The target is a DUF3227 domain-containing protein from a Candidatus Bathyarchaeota archaeon, or possibly one domain of it.

Target sequence: MTETEKLFNNILIEAIDEGLLILSESGREVVYSHLHNYYGLKKEDIPKNLATFLNCIRKIFGSGAFVIEKAIIKTLYKKLD

Starting antibody Fv, numbered sequentially along each chain: VH: EVQLVQSGAEVKKPGSSVKVSCKASGYTFNPLMMHWVRQAPGQSLEWIGYIITQLGDTDYNQKFKNRATLTVDNPTNTAYMELSSLRSEDTAFYYCVNIFLGGYYWGQGTLVTVSS VL: DIQLTQSPSTLSASVGDRVTITCRASESITDNGVNYLTWFQQKPGKAPKLLMYAADILGSGVPSRFSGSGSGTEFTLTISSLQPDDFATYYCQQDYEPLWSFGQGTKVEVK

The two are predicted to dock like this:
């Protein structure tokens, strides 16, 4: 993995972390616990398994997951500037 | 325990407006969206629209786009649905609905009766 | 706009019967193996109650005699052995887009 890829993945993790705060801190922790317990996915591995993460939040929230996705994308673009 | 408690029944004349409230309680973290659904007596369920509670963004069933207004007051955890230019065919039970932690939570319903 | 059509509209059944209700979507509501179909039960004078989401996952506290299947455009709800509490109207709902739609309902009534 290149240094550029490592940097992007870290920024993406930060954006996911901040984007999930739309749920509150406790809501974010519930998502991470669910991801780990039912999908075997740790937070640091989300960039390589983004489809699994997206499927997880879509099962938890239905189509309302797009609110989280929108928040992550907005945060990601802000951080890449 | 998650609860959605709606305002009481209303009797309205054609051409007037109604505003139904929905107070949310018992959430462990912020809900994402509030949907509104109606059901005329003995009829099928009909989706009205949604509001994204933290952002205020809305979208509507095309049928209601020019008559329905969804708002939220976040300090009180209360969502509102306003329907203007009421007609007799708007007589229905109006429900707020939220998805939270894989569950669907419905308000108790508000009967709005439109008669001359 | 995704339209949902249920069949039958009305079903007469007895306690102990196996009951099957179908829901057809006008276009696929499956994405990457996730089925965005929800089933509700409604009794007169009450709000709908969640039975099943993602086509085949039971809602909290829902008896195991309820099961769901299907993908794409065609889905079924099955009650393996009908109980007195199961006489109600059943609705399917798509959650594939935030623009919800509902089937017209299936009334399950006493034969």
């Amino acid at each position: 993995m290149t240094e550029t890829e490592k940097l992007f993945n870290n920024i993406l993790i930060e954006a996911i972390d901040e984007g999930l705060l739309i749920l509150s801190e406790s809501g974010r922790e519930v998502v991470y616990s669910h991801l780990h317990n039912y999908y075997g996915l740790k937070k640091e591995d989300i960039p390589k398994n983004l489809a699994t993460f997206l499927n997880c939040i879509r099962k938890i929230f239905g189509s309302g997951a797009f609110v989280i996705e929108k928040a992550i994308i907005k945060t990601l673009y802000k951080k890449l500037d | 325990e998650v609860q959605l408690v709606q305002s009481g029944a209303e009797v309205k004349k054609p051409g007037s407006s109604v505003k139904v409230s929905c107070k949310a309680s018992g959430y462990t973290f912020n809900p994402l969206m509030m949907h509104w659904v109606r059901q005329a007596p003995g009829q099928s369920l009909e989706w009205i629209g949604y509001i994204i509670t933290q952002l205020g963004d809305t979208d509507y069933n095309q049928k209601f786009k020019n008559r329905a207004t969804l708002t939220v007051d976040n300090p009180t955890n209360t969502a509102y649905m306003e329907l203007s230019s009421l007609r007799s065919e708007d007589t229905a039970f109006y429900y707020c609905v939220n998805i939270f932690l894989g569950g669907y939570y419905w308000g108790q319903g508000t009967l709005v009766t439109v008669s001359s | 706009d995704i339209q949902l059509t249920q069949s039958p509209s009305t079903l007469s059944a007895s306690v102990g019967d196996r009951v099957t209700i179908t829901c057809r979507a006008s276009e696929s509501i499956t994405d990457n193996g996730v089925n965005y179909l929800t089933w509700f039960q409604q009794k007169p004078g009450k709000a709908p109650k969640l039975l099943m989401y993602a086509a085949d996952i039971l809602g909290s506290g829902v008896p195991s005699r309820f099961s769901g299947s299907g993908s794409g455009t065609e889905f079924t709800l099955t009650i393996s052995s009908l109980q007195p509490d199961d006489f109600a109207t059943y609705y399917c709902q798509q959650d594939y887009e935030p623009l919800w739609s509902f089937g017209q309902g299936t009334k399950v009534e006493v034969k």

All structures and outcomes here are computed predictions, and none has been tested experimentally.

The first variant makes the heavy-chain changes Y50E and I99R, and the calculation strongly favors it. In CDR-H3, R99 keeps the isoleucine's packing against target F61 and adds a hydrogen bond to the backbone of target K59. Arginine can do both because its hydrocarbon stem ends in hydrogen-bond donors. In CDR-H2, E50 gives up the tyrosine's contact with target F66, while heavy-chain N30, L32 and F100 gain packing around target I22 and L23. The arginine is the likelier source of the gain, though it is not tested alone. This variant becomes the parent, the design on which further changes are made.

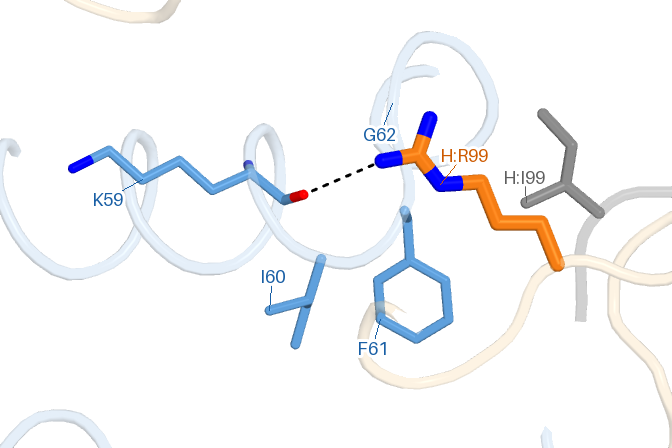
Heavy-chain I99R beside target K59, I60, F61 and G62, with the old side chain gray, the new one orange and target residues blue. Dashes in these pictures mark polar contacts in a single prediction; some don't hold up in repeat predictions, and the text doesn't count them.

Heavy-chain L101Q and G102Q, together with light-chain T30S and Y36L, are predicted to be helpful. Both CDR-H3 glutamines only graze the target, whereas L101 packed against target V30, V31 and H34, and G102 made a backbone hydrogen bond with target I60. Light-chain L36 still rests on target R58 but no longer on G62, and light-chain position 30 has no stable contact either way. Heavy-chain F29 gains packing on target L23, V30 and F61, which may offset these losses and others at heavy-chain L32 and F100. All four changes pass into the new parent.

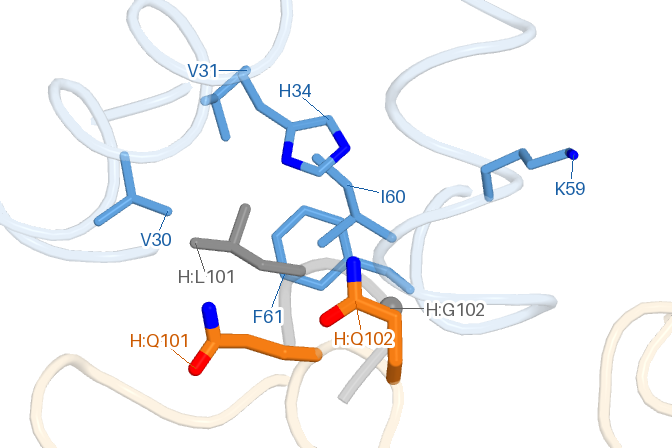
Heavy-chain L101Q and G102Q near target V30, V31, H34, K59, I60 and F61.

Light-chain Y96F with P98E, both in CDR-L3, is strongly disfavored. F96 preserves the hydrogen bond to target R58, which comes from the backbone. E98 stays on target F66 and forms a salt bridge with target K70, but loses the proline's packing on target S63. Light-chain D31 also stops packing on target R58. Proline restricts a loop's shape, and losing that restraint may cost more than a salt bridge returns. The parent stays.

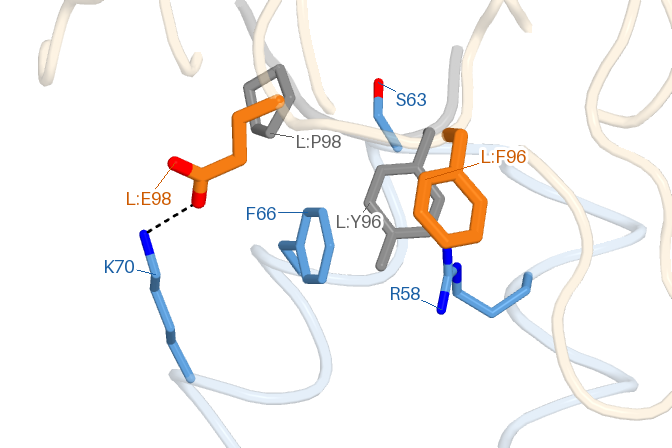
Light-chain P98E and Y96F with target R58, S63, F66 and K70.

The calculation favors heavy-chain E50Y combined with light-chain V34E. In CDR-L1, the valine packed on target N55 and K59, while the glutamate lies against K59 and forms a salt bridge with it. The restored heavy-chain tyrosine only brushes target F66, so charge pairing is the more plausible benefit. The gain comes despite light-chain D31 losing its packing on target R58 and light-chain N32 losing a backbone hydrogen bond to target N55. Both changes are carried forward.

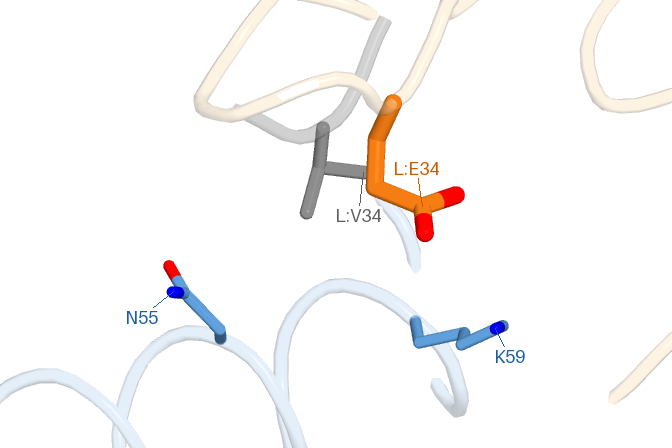
Light-chain V34E beside target N55 and K59.

Heavy-chain N30S and L32F, in CDR-H1, are predicted to be very harmful. N30 packed on target L23 and hydrogen-bonded to the backbone of target I22 and L23, but serine scarcely reaches this surface. F32 keeps the leucine's hydrophobic partners, target L23, F61, G64, V67 and I68, and adds I22. However, heavy-chain F29 comes away from target L23 and F61, and heavy-chain T28 loses its hydrogen bond to target S26. A lost anchor or a bulkier ring could be shifting the loop. Neither change is kept.

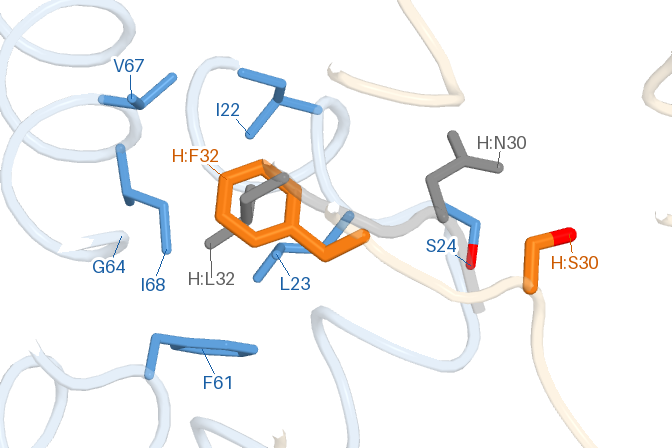
Heavy-chain L32F and N30S with target I22, L23, S24, F61, G64, V67 and I68.

Pairing heavy-chain R99S with light-chain D95N is also strongly disfavored. Serine is too short to reproduce the arginine's packing on target F61. In CDR-L3, N95 retains some hydrogen bonding with target S63, but loses a bond to its backbone and the packing against it. Aspartate offers two acceptor oxygens, and asparagine replaces one with a donor, which may suit this spot poorly. Light-chain P98 also leaves target S63. The parent is retained.

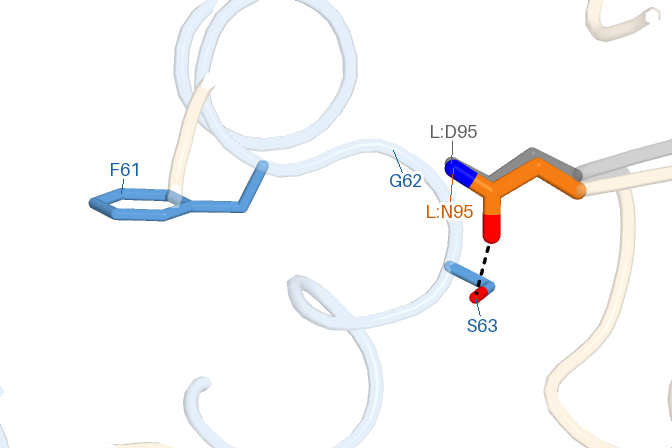
Light-chain D95N beside target F61, G62 and S63.

Heavy-chain L32F returns, now with heavy-chain D57I, and the calculation weighs heavily against the pair. The antibody adopts a different pose, with F32 against target F8 and L80, away from the leucine's patch. In CDR-H2, isoleucine cannot replace the salt bridge between D57 and target K70. Either change might unsettle the original arrangement, and both are dropped.

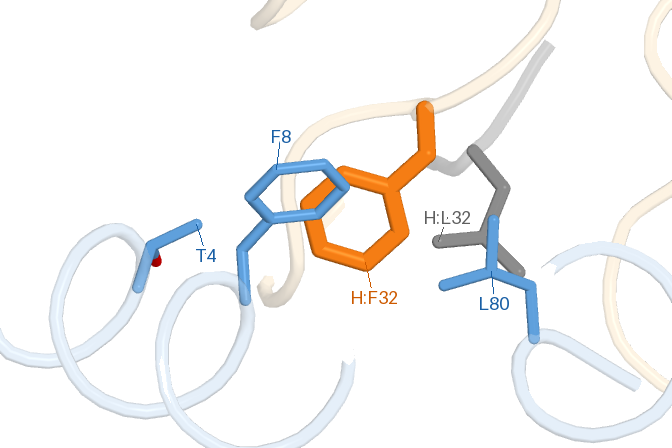
Heavy-chain L32F with target T4, F8 and L80, the old binder laid onto the new pose.

A variant with heavy-chain L32R and R99L is predicted to be very harmful. The model cannot place it reliably, so its contacts cannot be read. In the parent, both positions pack on target F61. Putting a charge into the hydrophobic patch around heavy-chain position 32 is a plausible cause, though the loss of R99 may contribute. The parent is unchanged.

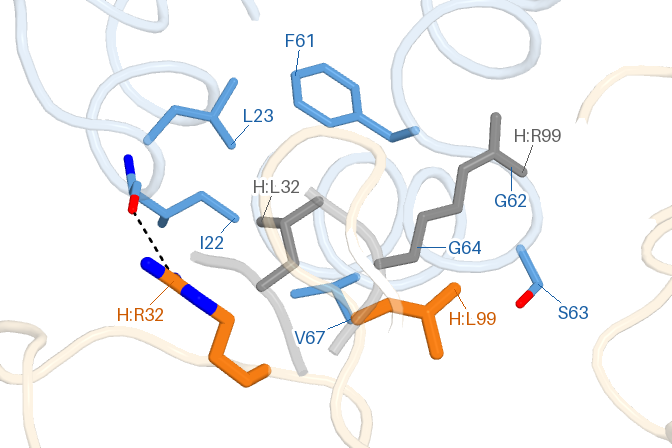
Heavy-chain L32R and R99L with target I22, L23, F61, G62, S63, G64 and V67.

Heavy-chain L55V plus light-chain N32D is disfavored. The CDR-H2 valine still packs on target I22, as the leucine did. The clearer difference is in CDR-L1, where N32 packed on and hydrogen-bonded to target N55, but D32 holds no lasting contact. Light-chain Y96 also loses its bond to target R58. The neutral amide, able to both donate and accept hydrogen bonds, seems the better partner for target N55. The parent keeps both residues.

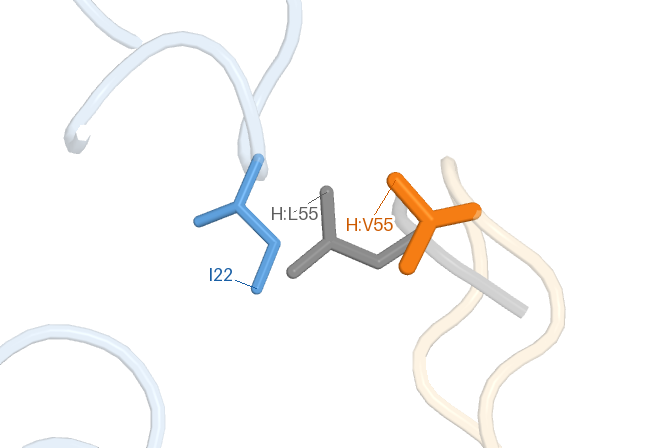
Heavy-chain L55V beside target I22, the old binder laid onto the new pose.

Combining heavy-chain L32M with light-chain D31Y, Y96D and P98Q is strongly disfavored. No dependable pose emerges. The changes remove the light-chain D31 salt bridge to target R58, replace the proline lying on target S63 and F66, and alter the residue in the hydrophobic patch. With so much disturbed at once, no single cause can be identified, and the variant is discarded.

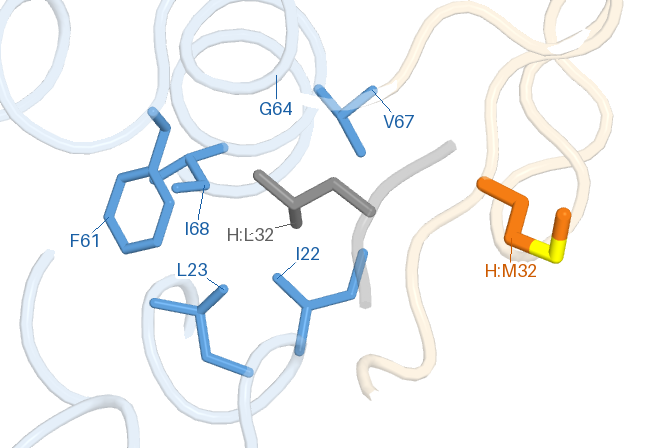
Heavy-chain L32M with target I22, L23, F61, G64, V67 and I68.

Heavy-chain F29L and Y50Q with light-chain E34R and W100S are predicted to do substantial harm. Again the placement is uncertain. In the parent, heavy-chain F29 covers target L23, G27, V30 and F61, a surface that leucine may fill less well. Light-chain R34 would bring a positive charge to target K59, where glutamate made a salt bridge. The other two positions touched the target only lightly. None of the changes is adopted.

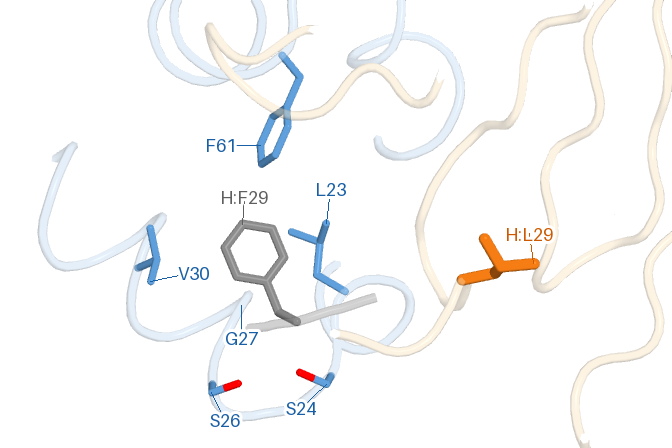
Heavy-chain F29L with target L23, S24, S26, G27, V30 and F61, the variant laid onto the earlier design's pose.

The calculation strongly disfavors light-chain D31R with P98S. This variant also lacks a reliable pose. Arginine in place of D31 would turn the attraction to target R58 into repulsion, and serine offers neither the rigidity nor the nonpolar ring that P98 sets against target S63 and F66. Either could account for the result. The parent stands.

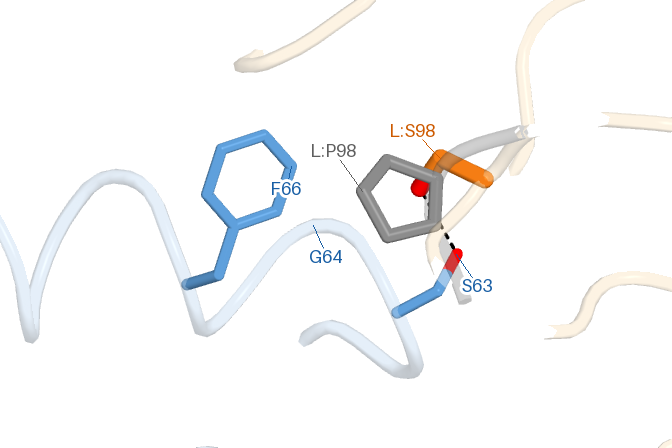
Light-chain P98S beside target S63, G64 and F66.

Heavy-chain L32I and Y50H, joined by light-chain N32H and Y96F, are strongly disfavored. Heavy-chain I32 reaches the same target residues as leucine, and light-chain F96 keeps its backbone bond to target R58. Light-chain H32, however, loses the hydrogen bond to target N55, and heavy-chain H50 makes no stable contact. The salt bridge from heavy-chain D57 to target K70 disappears, as does packing on target V67 and R58. Chemically modest substitutions may add up to a broad loosening, and these are not kept.

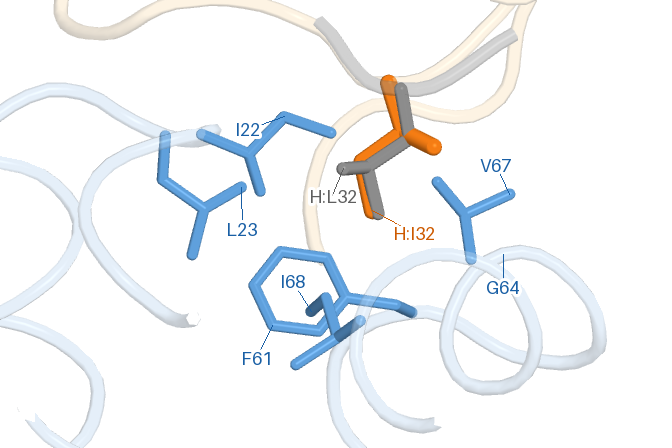
Heavy-chain L32I with target I22, L23, F61, G64, V67 and I68.

Heavy-chain D57P with light-chain Y96F is predicted to be very harmful. Proline removes the salt bridge to target K70, and F96 this time loses the bond to target R58. Heavy-chain T28, F29 and N30 shed contacts with target S26, L23 and I22, respectively, and new packing elsewhere evidently does not compensate. The proline may also distort CDR-H2. Every variant containing light-chain Y96F has fared much worse, but always alongside other changes. The parent remains.

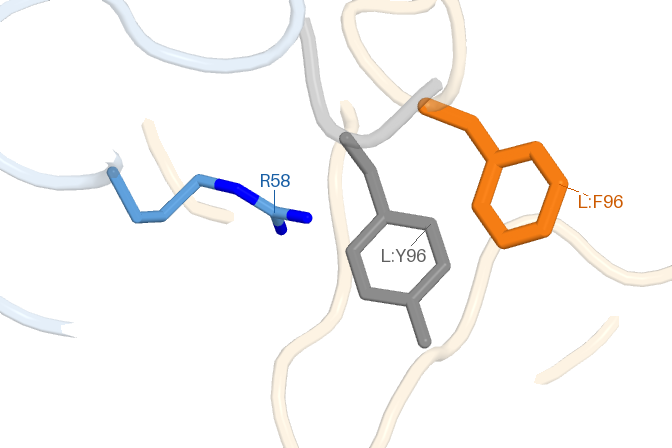
Light-chain Y96F beside target R58.

The light-chain set E34V, L36Y, P98R and L99R is disfavored. Returning to V34 forfeits the salt bridge with target K59, consistent with the earlier gain from glutamate. Y36 still packs on target R58, R98 keeps the proline's contacts with target S63 and F66, and position 99 stays off the target. Light-chain Y96 loses its bond to target R58. Added positive charge may also be unwelcome near this basic surface. The changes are set aside.

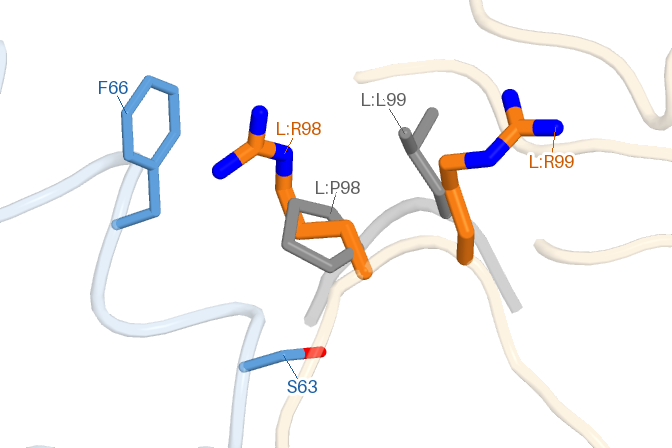
Light-chain P98R and L99R with target S63 and F66.

Heavy-chain F29R and light-chain N32Y together are strongly disfavored by the calculation. R29 abandons the phenylalanine's hydrophobic surface and just skims target S26, while neighboring heavy-chain N30 loses its hold on target I22 and L23. Light-chain Y32 no longer engages target N55. New backbone bonds form with target I60 and S63, but apparently cannot make up for disruption in both chains. The parent is kept.

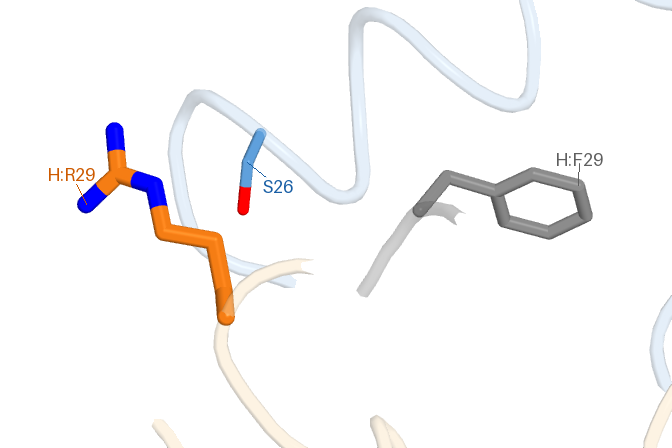
Heavy-chain F29R near target S26, the old binder laid onto the new pose.

Heavy-chain M33Y with light-chain Y96S is predicted to be very harmful. In CDR-H1, Y33 keeps the methionine's packing on target V67 and adds target G64, and light-chain S96 retains the backbone bond to target R58. Light-chain D95, though, loses its packing and a hydrogen bond at target S63. The larger ring might crowd that region, or serine might support CDR-L3 less well. Neither change is retained.

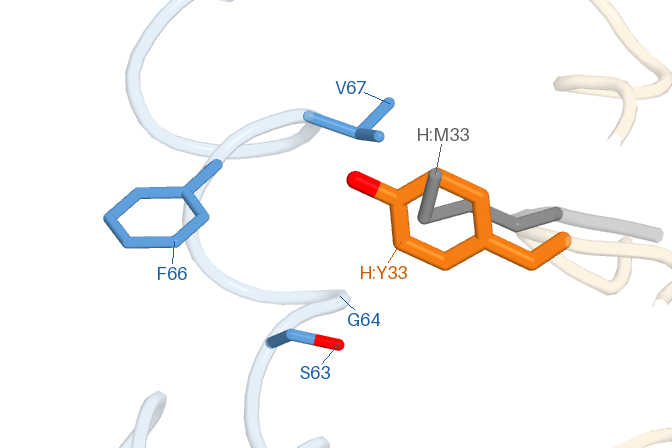
Heavy-chain M33Y with target S63, G64, F66 and V67.

The best design overall is therefore the fourth variant, which has a confidently modelled interface and is strongly favored over the start. It carries heavy-chain I99R, L101Q and G102Q and light-chain T30S, V34E and Y36L, with heavy-chain position 50 back to tyrosine.

Its sequence is: VH: EVQLVQSGAEVKKPGSSVKVSCKASGYTFNPLMMHWVRQAPGQSLEWIGYIITQLGDTDYNQKFKNRATLTVDNPTNTAYMELSSLRSEDTAFYYCVNRFQQGYYWGQGTLVTVSS VL: DIQLTQSPSTLSASVGDRVTITCRASESISDNGENLLTWFQQKPGKAPKLLMYAADILGSGVPSRFSGSGSGTEFTLTISSLQPDDFATYYCQQDYEPLWSFGQGTKVEVK

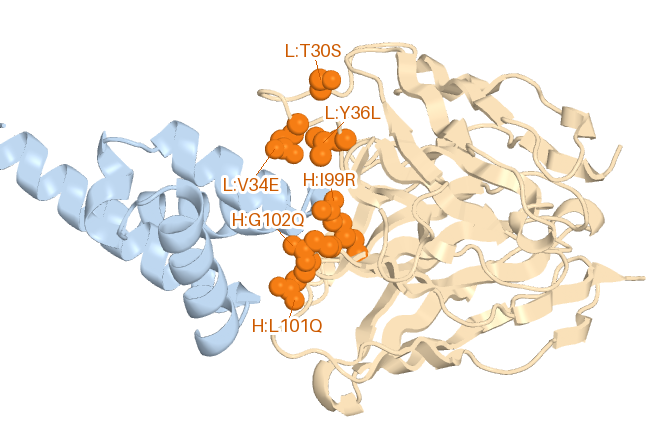
The whole final complex, with the target pale blue, the binder pale orange and side chains that differ from the start as orange spheres.

The predictions favor a binder that covers the target's hydrophobic surface at I22, L23, V30, F61, V67 and I68 with well-fitted nonpolar groups. Heavy-chain F29 and L32 are central, supported by M33, I52, L55 and the stem of R99. Around this surface, the favored design meets the target's basic residues with acids: light-chain D31 for target R58, light-chain E34 for target K59 and heavy-chain D57 for target K70. Heavy-chain N30 supplies an amide near the backbone of target I22 and L23, and light-chain N32 supplies one for target N55. In CDR-L3, D95 hydrogen-bonds to target S63, Y96 presents its backbone to target R58, and P98 rests on target S63 and F66.

Because the changes come in groups, these individual preferences are inferences. The predictions discourage charge at heavy-chain positions 29 and 32, and no variant replacing heavy-chain L32 is favored, even with another hydrophobic residue. They also discourage positive charges facing target R58 or K59, loss of the two asparagines, and changes to light-chain D95, Y96 or P98. A new contact appears to be of little value when it costs the ones that already hold these loops against the target.